Biochemist: What surface does our nanobody cover on this YdhG-like domain-containing protein from the Terrabacteria group?

Target: MATSNIDDYIAAQAESLQPVLQKIRQTIRAAAPDATEKISYGMPTFWQGTNLIHFAAFKNHIGIYPGGRAPAVFADRLKNYKTSKGTIQLPFDQPIDYQLISDIVVWRLAQQTTGGYSA

Starting nanobody: QVQLVESGGGLVQAGGSLRLSCAASRRISDFYAMAWFRQAPGKEREFVAKIYLRFPGETYGDSVKGRFTISRDKGKNTVYLQMDSLKPEDTAVYYCAAQSGPGYGNNPENYDYWGQGTQVTVSS

Computed backbone of the complex, before any changes:
């Protein structure tokens, strides 16, 4: 069944995952308090002028989709995670790193509003 | 406890430059971010610049973009504000502030620790 909002998406997931997904949602909301929630590409999405971040539950991990530059910027903190262009996998066999999610969102926002000069 | 001490303020002619320093009593990497605010007489405290200390990122107030640069030292306890092309409107007390918890906001209430301020006066 297609979902139209994050509440319905989370409610459709296994009950054991719902608290984790709500905490990820709350973490992103706190980091980006002016962002709008929506569903995009079938996933929970936060939008502020552009898609900031998507997240989704899979069988063995949470998928985080913060854009193609994030894996390179956060490489030192991601060395133990599976990553690809624009994608970070947070496996369920480890505690979810909510601080990493928060930092990525704040970094995405700072990139949008940075007025500093490039060399 | 955390102490922040600003220095480098003074009197400068319009078009000139100053470099402010903010020395913290502990390593600045312990903070989420550090920022500069300023307050001119009769005005509200205004956001100037912010540097994130856990990842690369700097933000600036609209009135200082392109003229001011926030940076940190390699020695781990000091943040700087390079102020170029100074205008009389930049005259204010400049405050250093530190944010211990995560968050994007640039409001004074997001900052847990504050310096006592340093005066910058730009003459025409």
């Amino acid at each position: 069944m297609a979902t139209s909002n994050i509440d319905d998406y989370i409610a459709a997931q296994a009950e054991s995952l719902q608290p984790v997904l709500q905490k990820i949602r709350q973490t992103i909301r706190a980091a980006a308090p002016d962002a709008t929630e929506k569903i995009s590409y079938g996933m929970p999405t936060f939008w502020q002028g552009t898609n900031l971040i998507h997240f989704a539950a899979f069988k063995n991990h949470i998928g985080i989709y913060p854009g193609g530059r994030a894996p390179a910027v956060f490489a030192d903190r991601l060395k133990n995670y599976k990553t690809s262009k624009g994608t970070i996998q947070l496996p369920f066999d480890q505690p979810i790193d909510y601080q990493l999610i928060s930092d990525i969102v704040v970094w995405r926002l700072a990139q949008q509003t940075t007025g500093g000069y490039s060399a | 406890q955390v102490q922040l001490v600003e220095s480098g303020g003074g009197l400068v002619q319009a078009g000139g430059s100053l470099r402010l320093s903010c020395a913290a009593s502990r390593r600045i990497s312990d903070f989420y971010a550090m920022a500069w605010f300023r307050q001119a007489p009769g005005k509200e405290r205004e956001f100037v610049a912010k540097i994130y200390l856990r990842f690369p990122g700097e933000t600036y107030g609209d009135s200082v973009k392109g003229r001011f640069t926030i940076s940190r030292d390699k020695g781990k306890n000091t943040v700087y504000l390079q102020m170029d092309s100074l205008k009389p409107e930049d005259t204010a007390v400049y405050y250093c502030a530190a944010q211990s918890g995560p968050g994007y906001g640039n409001n004074p209430e997001n900052y847990d620790y504050w310096g006592q301020g340093t005066q910058v006066t730009v003459s025409s």

Structural biologist: Mostly a helical face near the C-terminus. Numbering sequentially along each chain, the target's D103, V106, W107, L109 and A110 lie under the CDR loops, along with F74 and T113. The structures and effects we discuss come from prediction, with no binding measurements behind them.

Biochemist: The first step is G105K in CDR3, where the glycine has no steady contact with the target. Would it tighten or loosen the grip?

Structural biologist: Tighten it greatly, by prediction. K105 forms a salt bridge with D34 in a target loop. Over in CDR2, the binder's R54 gains a salt bridge to target D103 and contact with Q99, though it also nears the like-charged R77. The new charge pair may help seat the whole interface. This becomes the parent sequence.

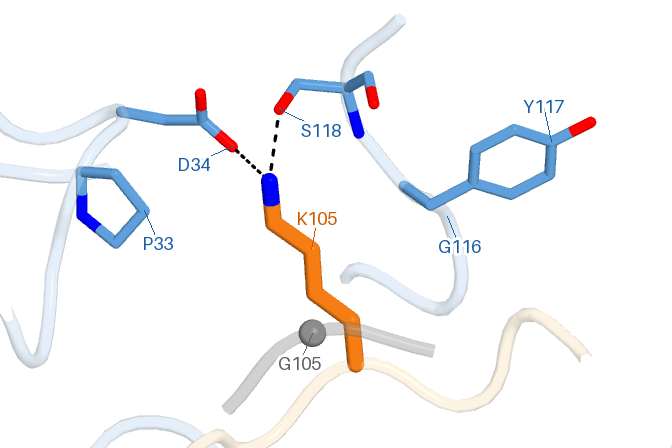
G105K beside target P33, D34 and Y117, with the old side chain gray, the new one orange and target residues blue. Only one of the repeated predictions is pictured each time, with dashes for its possible hydrogen bonds; the discussion ignores those that don't recur across predictions.

Biochemist: The binder's G103, also in CDR3, only grazes target V106. Is G103S likely to make it stickier?

Structural biologist: No, predicted binding is about the same. Serine grazes V106 too, and its hydroxyl finds no partner on the target. We keep the parent sequence.

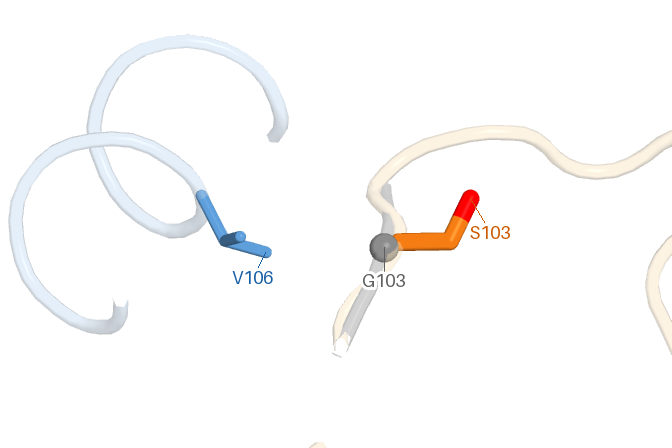
G103S with target V106.

Biochemist: In CDR2, Y52 rests against target V106 and A110, and T59 against A110. Is Y52K/T59K tolerated without loss of affinity?

Structural biologist: No, predicted affinity falls sharply, and the binder cannot be placed with confidence. Charged lysines probably suit that nonpolar patch poorly, but I can't divide the blame between them.

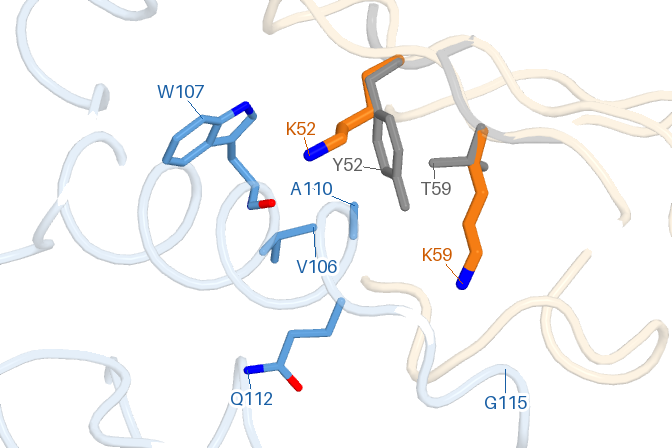
Y52K/T59K laid onto the parent's pose, near target V106, W107 and A110.

Biochemist: If you tried Y52V/P56I, what would you anticipate? Y52 has those same contacts, and its CDR2 neighbor P56 brushes target V73 and W107.

Structural biologist: A large predicted decline, with no reliable binding pose. Valine is nonpolar but lacks tyrosine's reach, and losing proline may change the loop's shape. Either could be responsible.

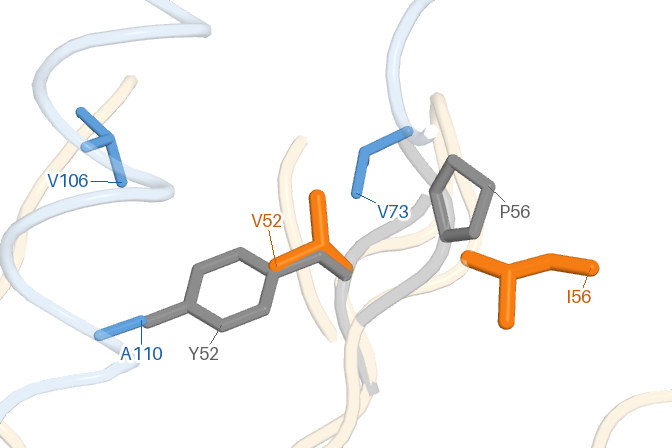
Y52V/P56I overlaid on the parent's pose, with target V73, V106 and A110.

Biochemist: Next is R54L/N107W. Besides its contacts with target D103 and Q99, R54 makes a backbone hydrogen bond to R77. In CDR3, N107 lies against target Y117. Tighter or looser?

Structural biologist: Much looser in the prediction, and the pose becomes uncertain. Leucine cannot form the salt bridge, and tryptophan may be too bulky, though this pair doesn't separate those effects.

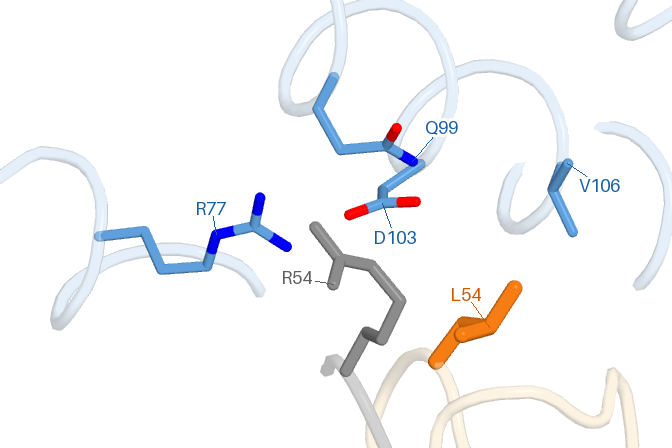
R54L with target R77, Q99, D103 and V106.

Biochemist: Is R54G alone likely to make the binder stickier? It removes the side chain that pairs with target D103 but sits near the positive R77.

Structural biologist: No, likely far less sticky. Glycine keeps only a faint contact with R77. The arginine's interactions with D103 and Q99 apparently outweigh any repulsion, and glycine may also make the loop floppier.

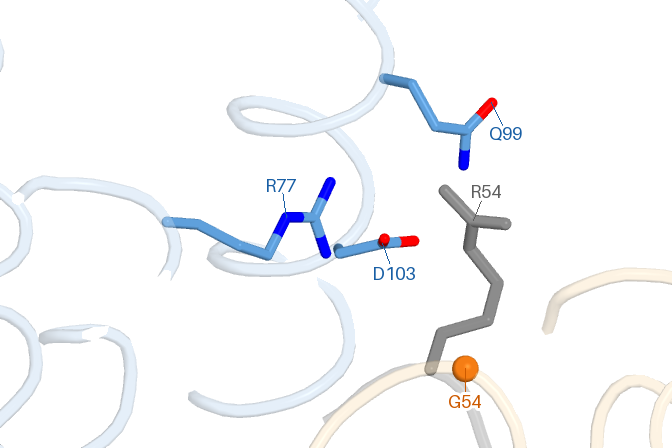
R54G with target R77, Q99 and D103.

Biochemist: Is N107Y tolerated, where the asparagine touches target Y117?

Structural biologist: No, some affinity is predicted to be lost. The tyrosine still meets Y117, but the binder's R54 loses its salt bridge to D103 and its contact with Q99. A larger residue here may shift the binder enough to disturb CDR2.

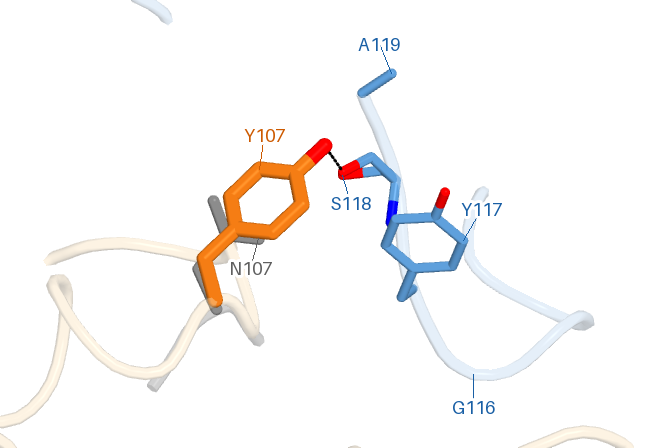
N107Y beside target G116, Y117 and S118.

Biochemist: F55 in CDR2 nestles among target F74, D103, V106 and W107. What would you anticipate from F55L?

Structural biologist: A steep decline in predicted binding, with no trustworthy pose. Leucine is hydrophobic too, so this site seems to need more, probably the size and flat face of a ring beside the target's aromatics.

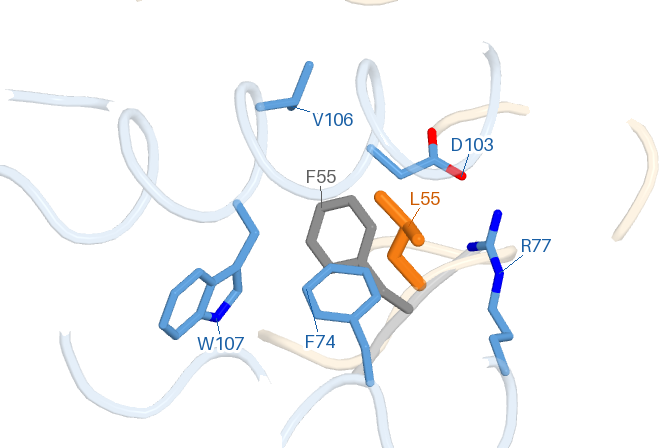
F55L laid onto the parent's pose, among target F74, D103, V106 and W107.

Biochemist: Would F55D/Y104M tighten or loosen the grip? F55 fills that site, while Y104 in CDR3 now hydrogen-bonds to target D34 and Q48 and leans on L109.

Structural biologist: Loosen it greatly, as modelled, again leaving the pose unresolved. Aspartate would bring negative charge into a largely hydrophobic site beside D103, and methionine lacks tyrosine's hydroxyl. Since even leucine fares badly at 55, this says little about Y104M itself.

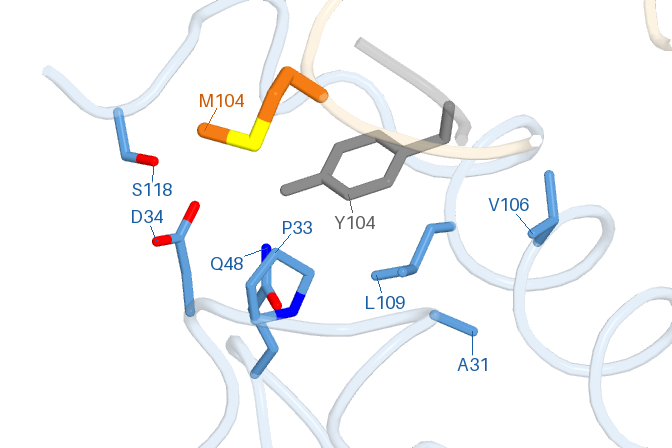
Y104M overlaid on the parent's pose, with target D34, Q48 and L109.

Biochemist: Back to R54 and its contacts with target R77, Q99 and D103. Is R54Y likely to be stickier?

Structural biologist: No, it is predicted to be much less sticky. Tyrosine keeps the backbone hydrogen bond to R77 and lies against D103, but the salt bridge and the Q99 contact are gone. Bulk apparently can't replace the positive charge.

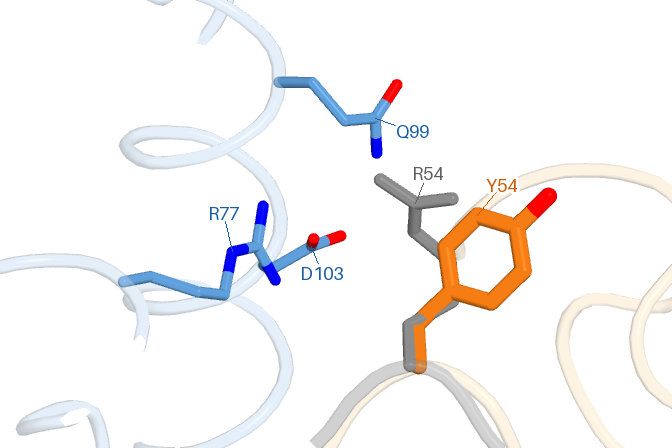
R54Y with target R77, Q99 and D103.

Biochemist: Neither L53 in CDR2 nor N106 in CDR3 touches the target steadily. Is L53F/N106T tolerated?

Structural biologist: Yes, and predicted affinity even improves. F53 still makes no steady contact, and T106 just skims target Y117. Meanwhile the binder's P56 settles against target V73, and Y52 loses touch with V106. The contacts don't clearly explain the gain, and neither edit can take the credit alone. Both join the parent sequence.

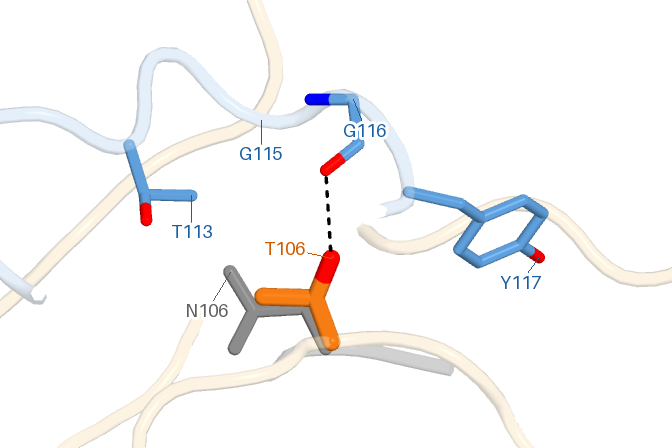
N106T near target T113, G116 and Y117.

Biochemist: What would you anticipate from G57L/N110Y? G57 in CDR2 and N110 in CDR3 also lack steady target contacts.

Structural biologist: A predicted improvement. L57 lies against target W107, A110 and Q111, while Y110 has no steady contact. Covering more of the helix with a nonpolar side chain is the plausible reason, although G57L is not isolated here. Both edits carry forward.

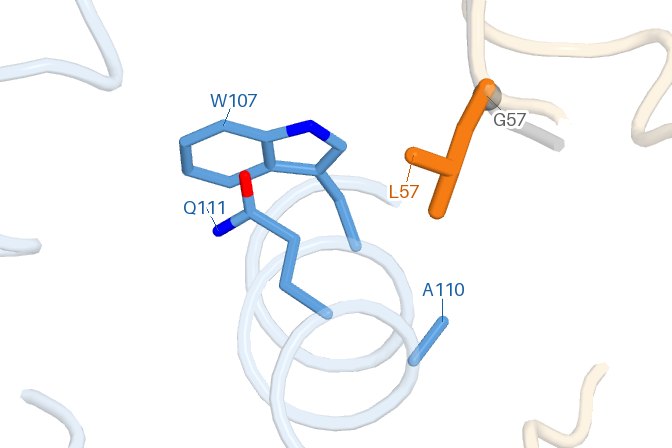
G57L with target W107, A110 and Q111.

Biochemist: Y32 in CDR1 hydrogen-bonds to target D103 and touches V106. Y104 bonds to target D34 and Q48 and rests on L109 and A110. Would Y32D/Y104F tighten or loosen the grip?

Structural biologist: Loosen it, the prediction says. D32 puts a negative charge near D103. F104 keeps L109 and A110 and adds T113, but cannot make the hydrogen bonds. Other contacts shift too: the binder's P56 and L57 leave V73 and W107 respectively, while Y52 regains V106 and P102 meets target A31. Repulsion and lost hydrogen bonds could both contribute.

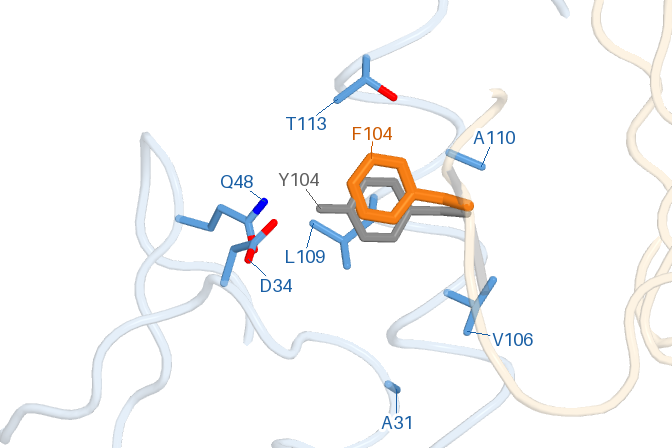
Y104F among target D34, Q48, L109, A110 and T113.

Biochemist: In this parent sequence, G103 still only grazes target V106. Is G103S likely to make the binder stickier now?

Structural biologist: No, likely unchanged again. Serine makes the same glancing contact, so the position seems indifferent between these small residues. The glycine stays.

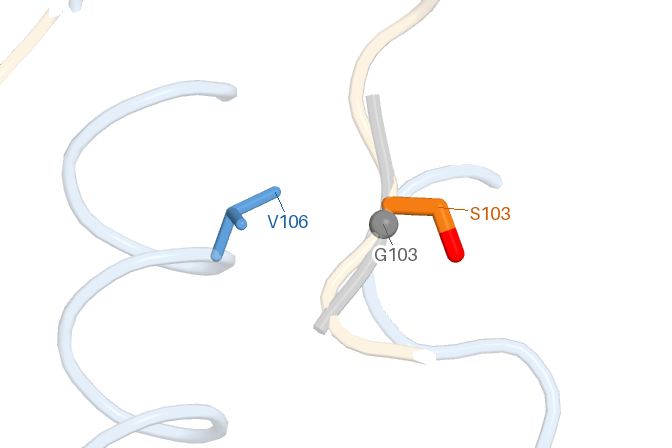
G103S next to target V106.

Biochemist: Is R54E/Y104F tolerated? R54 still pairs with target D103, and Y104 still bonds to D34 and Q48.

Structural biologist: No, the predicted loss is large. E54 faces D103 with a like charge, and F104 again touches L109, A110 and T113 without the hydrogen bonds. Charge reversal is the likelier culprit, given how R54G and R54Y fare, but Y104F never appears alone.

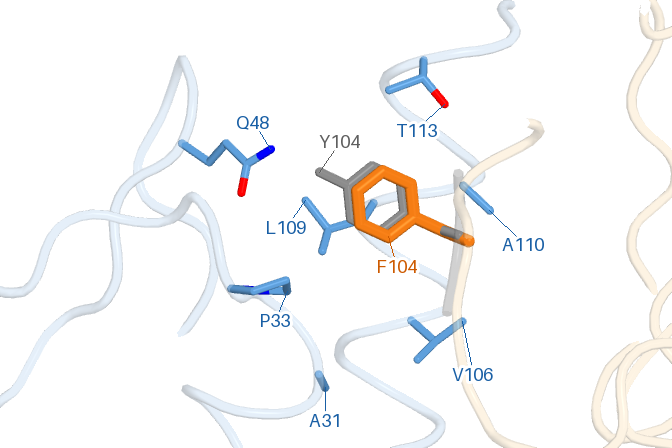
Y104F with target Q48, L109, A110 and T113.

Biochemist: Which design comes out best overall?

Structural biologist: The one carrying L53F/G57L/G105K/N106T/N110Y. It is predicted to bind far better than the start, and its interface is modelled with confidence.

Final nanobody: QVQLVESGGGLVQAGGSLRLSCAASRRISDFYAMAWFRQAPGKEREFVAKIYFRFPLETYGDSVKGRFTISRDKGKNTVYLQMDSLKPEDTAVYYCAAQSGPGYKTNPEYYDYWGQGTQVTVSS

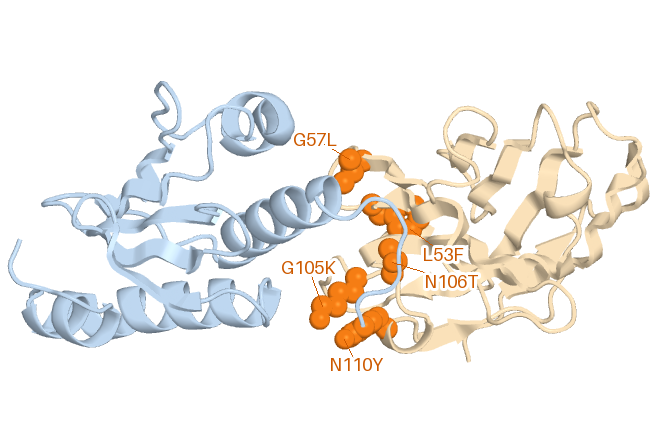
The whole final complex, with the target pale blue, the binder pale orange and side chains that differ from the start as orange spheres.

Biochemist: So what does this target want from a binder?

Structural biologist: The predictions favor a hydrophobic core flanked by positive charges. On the binder, that means an aromatic F55 against target F74, V106 and W107, with R54 pairing with target D103 and K105 with target D34. With less certainty, because their edits come in pairs, they favor a nonpolar L57 on the helix, P56 against target V73, and tyrosines at 32, 52 and 104, with those at 32 and 104 supplying hydrogen bonds. They argue against negative charge near target D103, lysines over the V106 and A110 patch, a smaller side chain at binder position 55, giving up the arginine at 54, and a bulky aromatic at 107.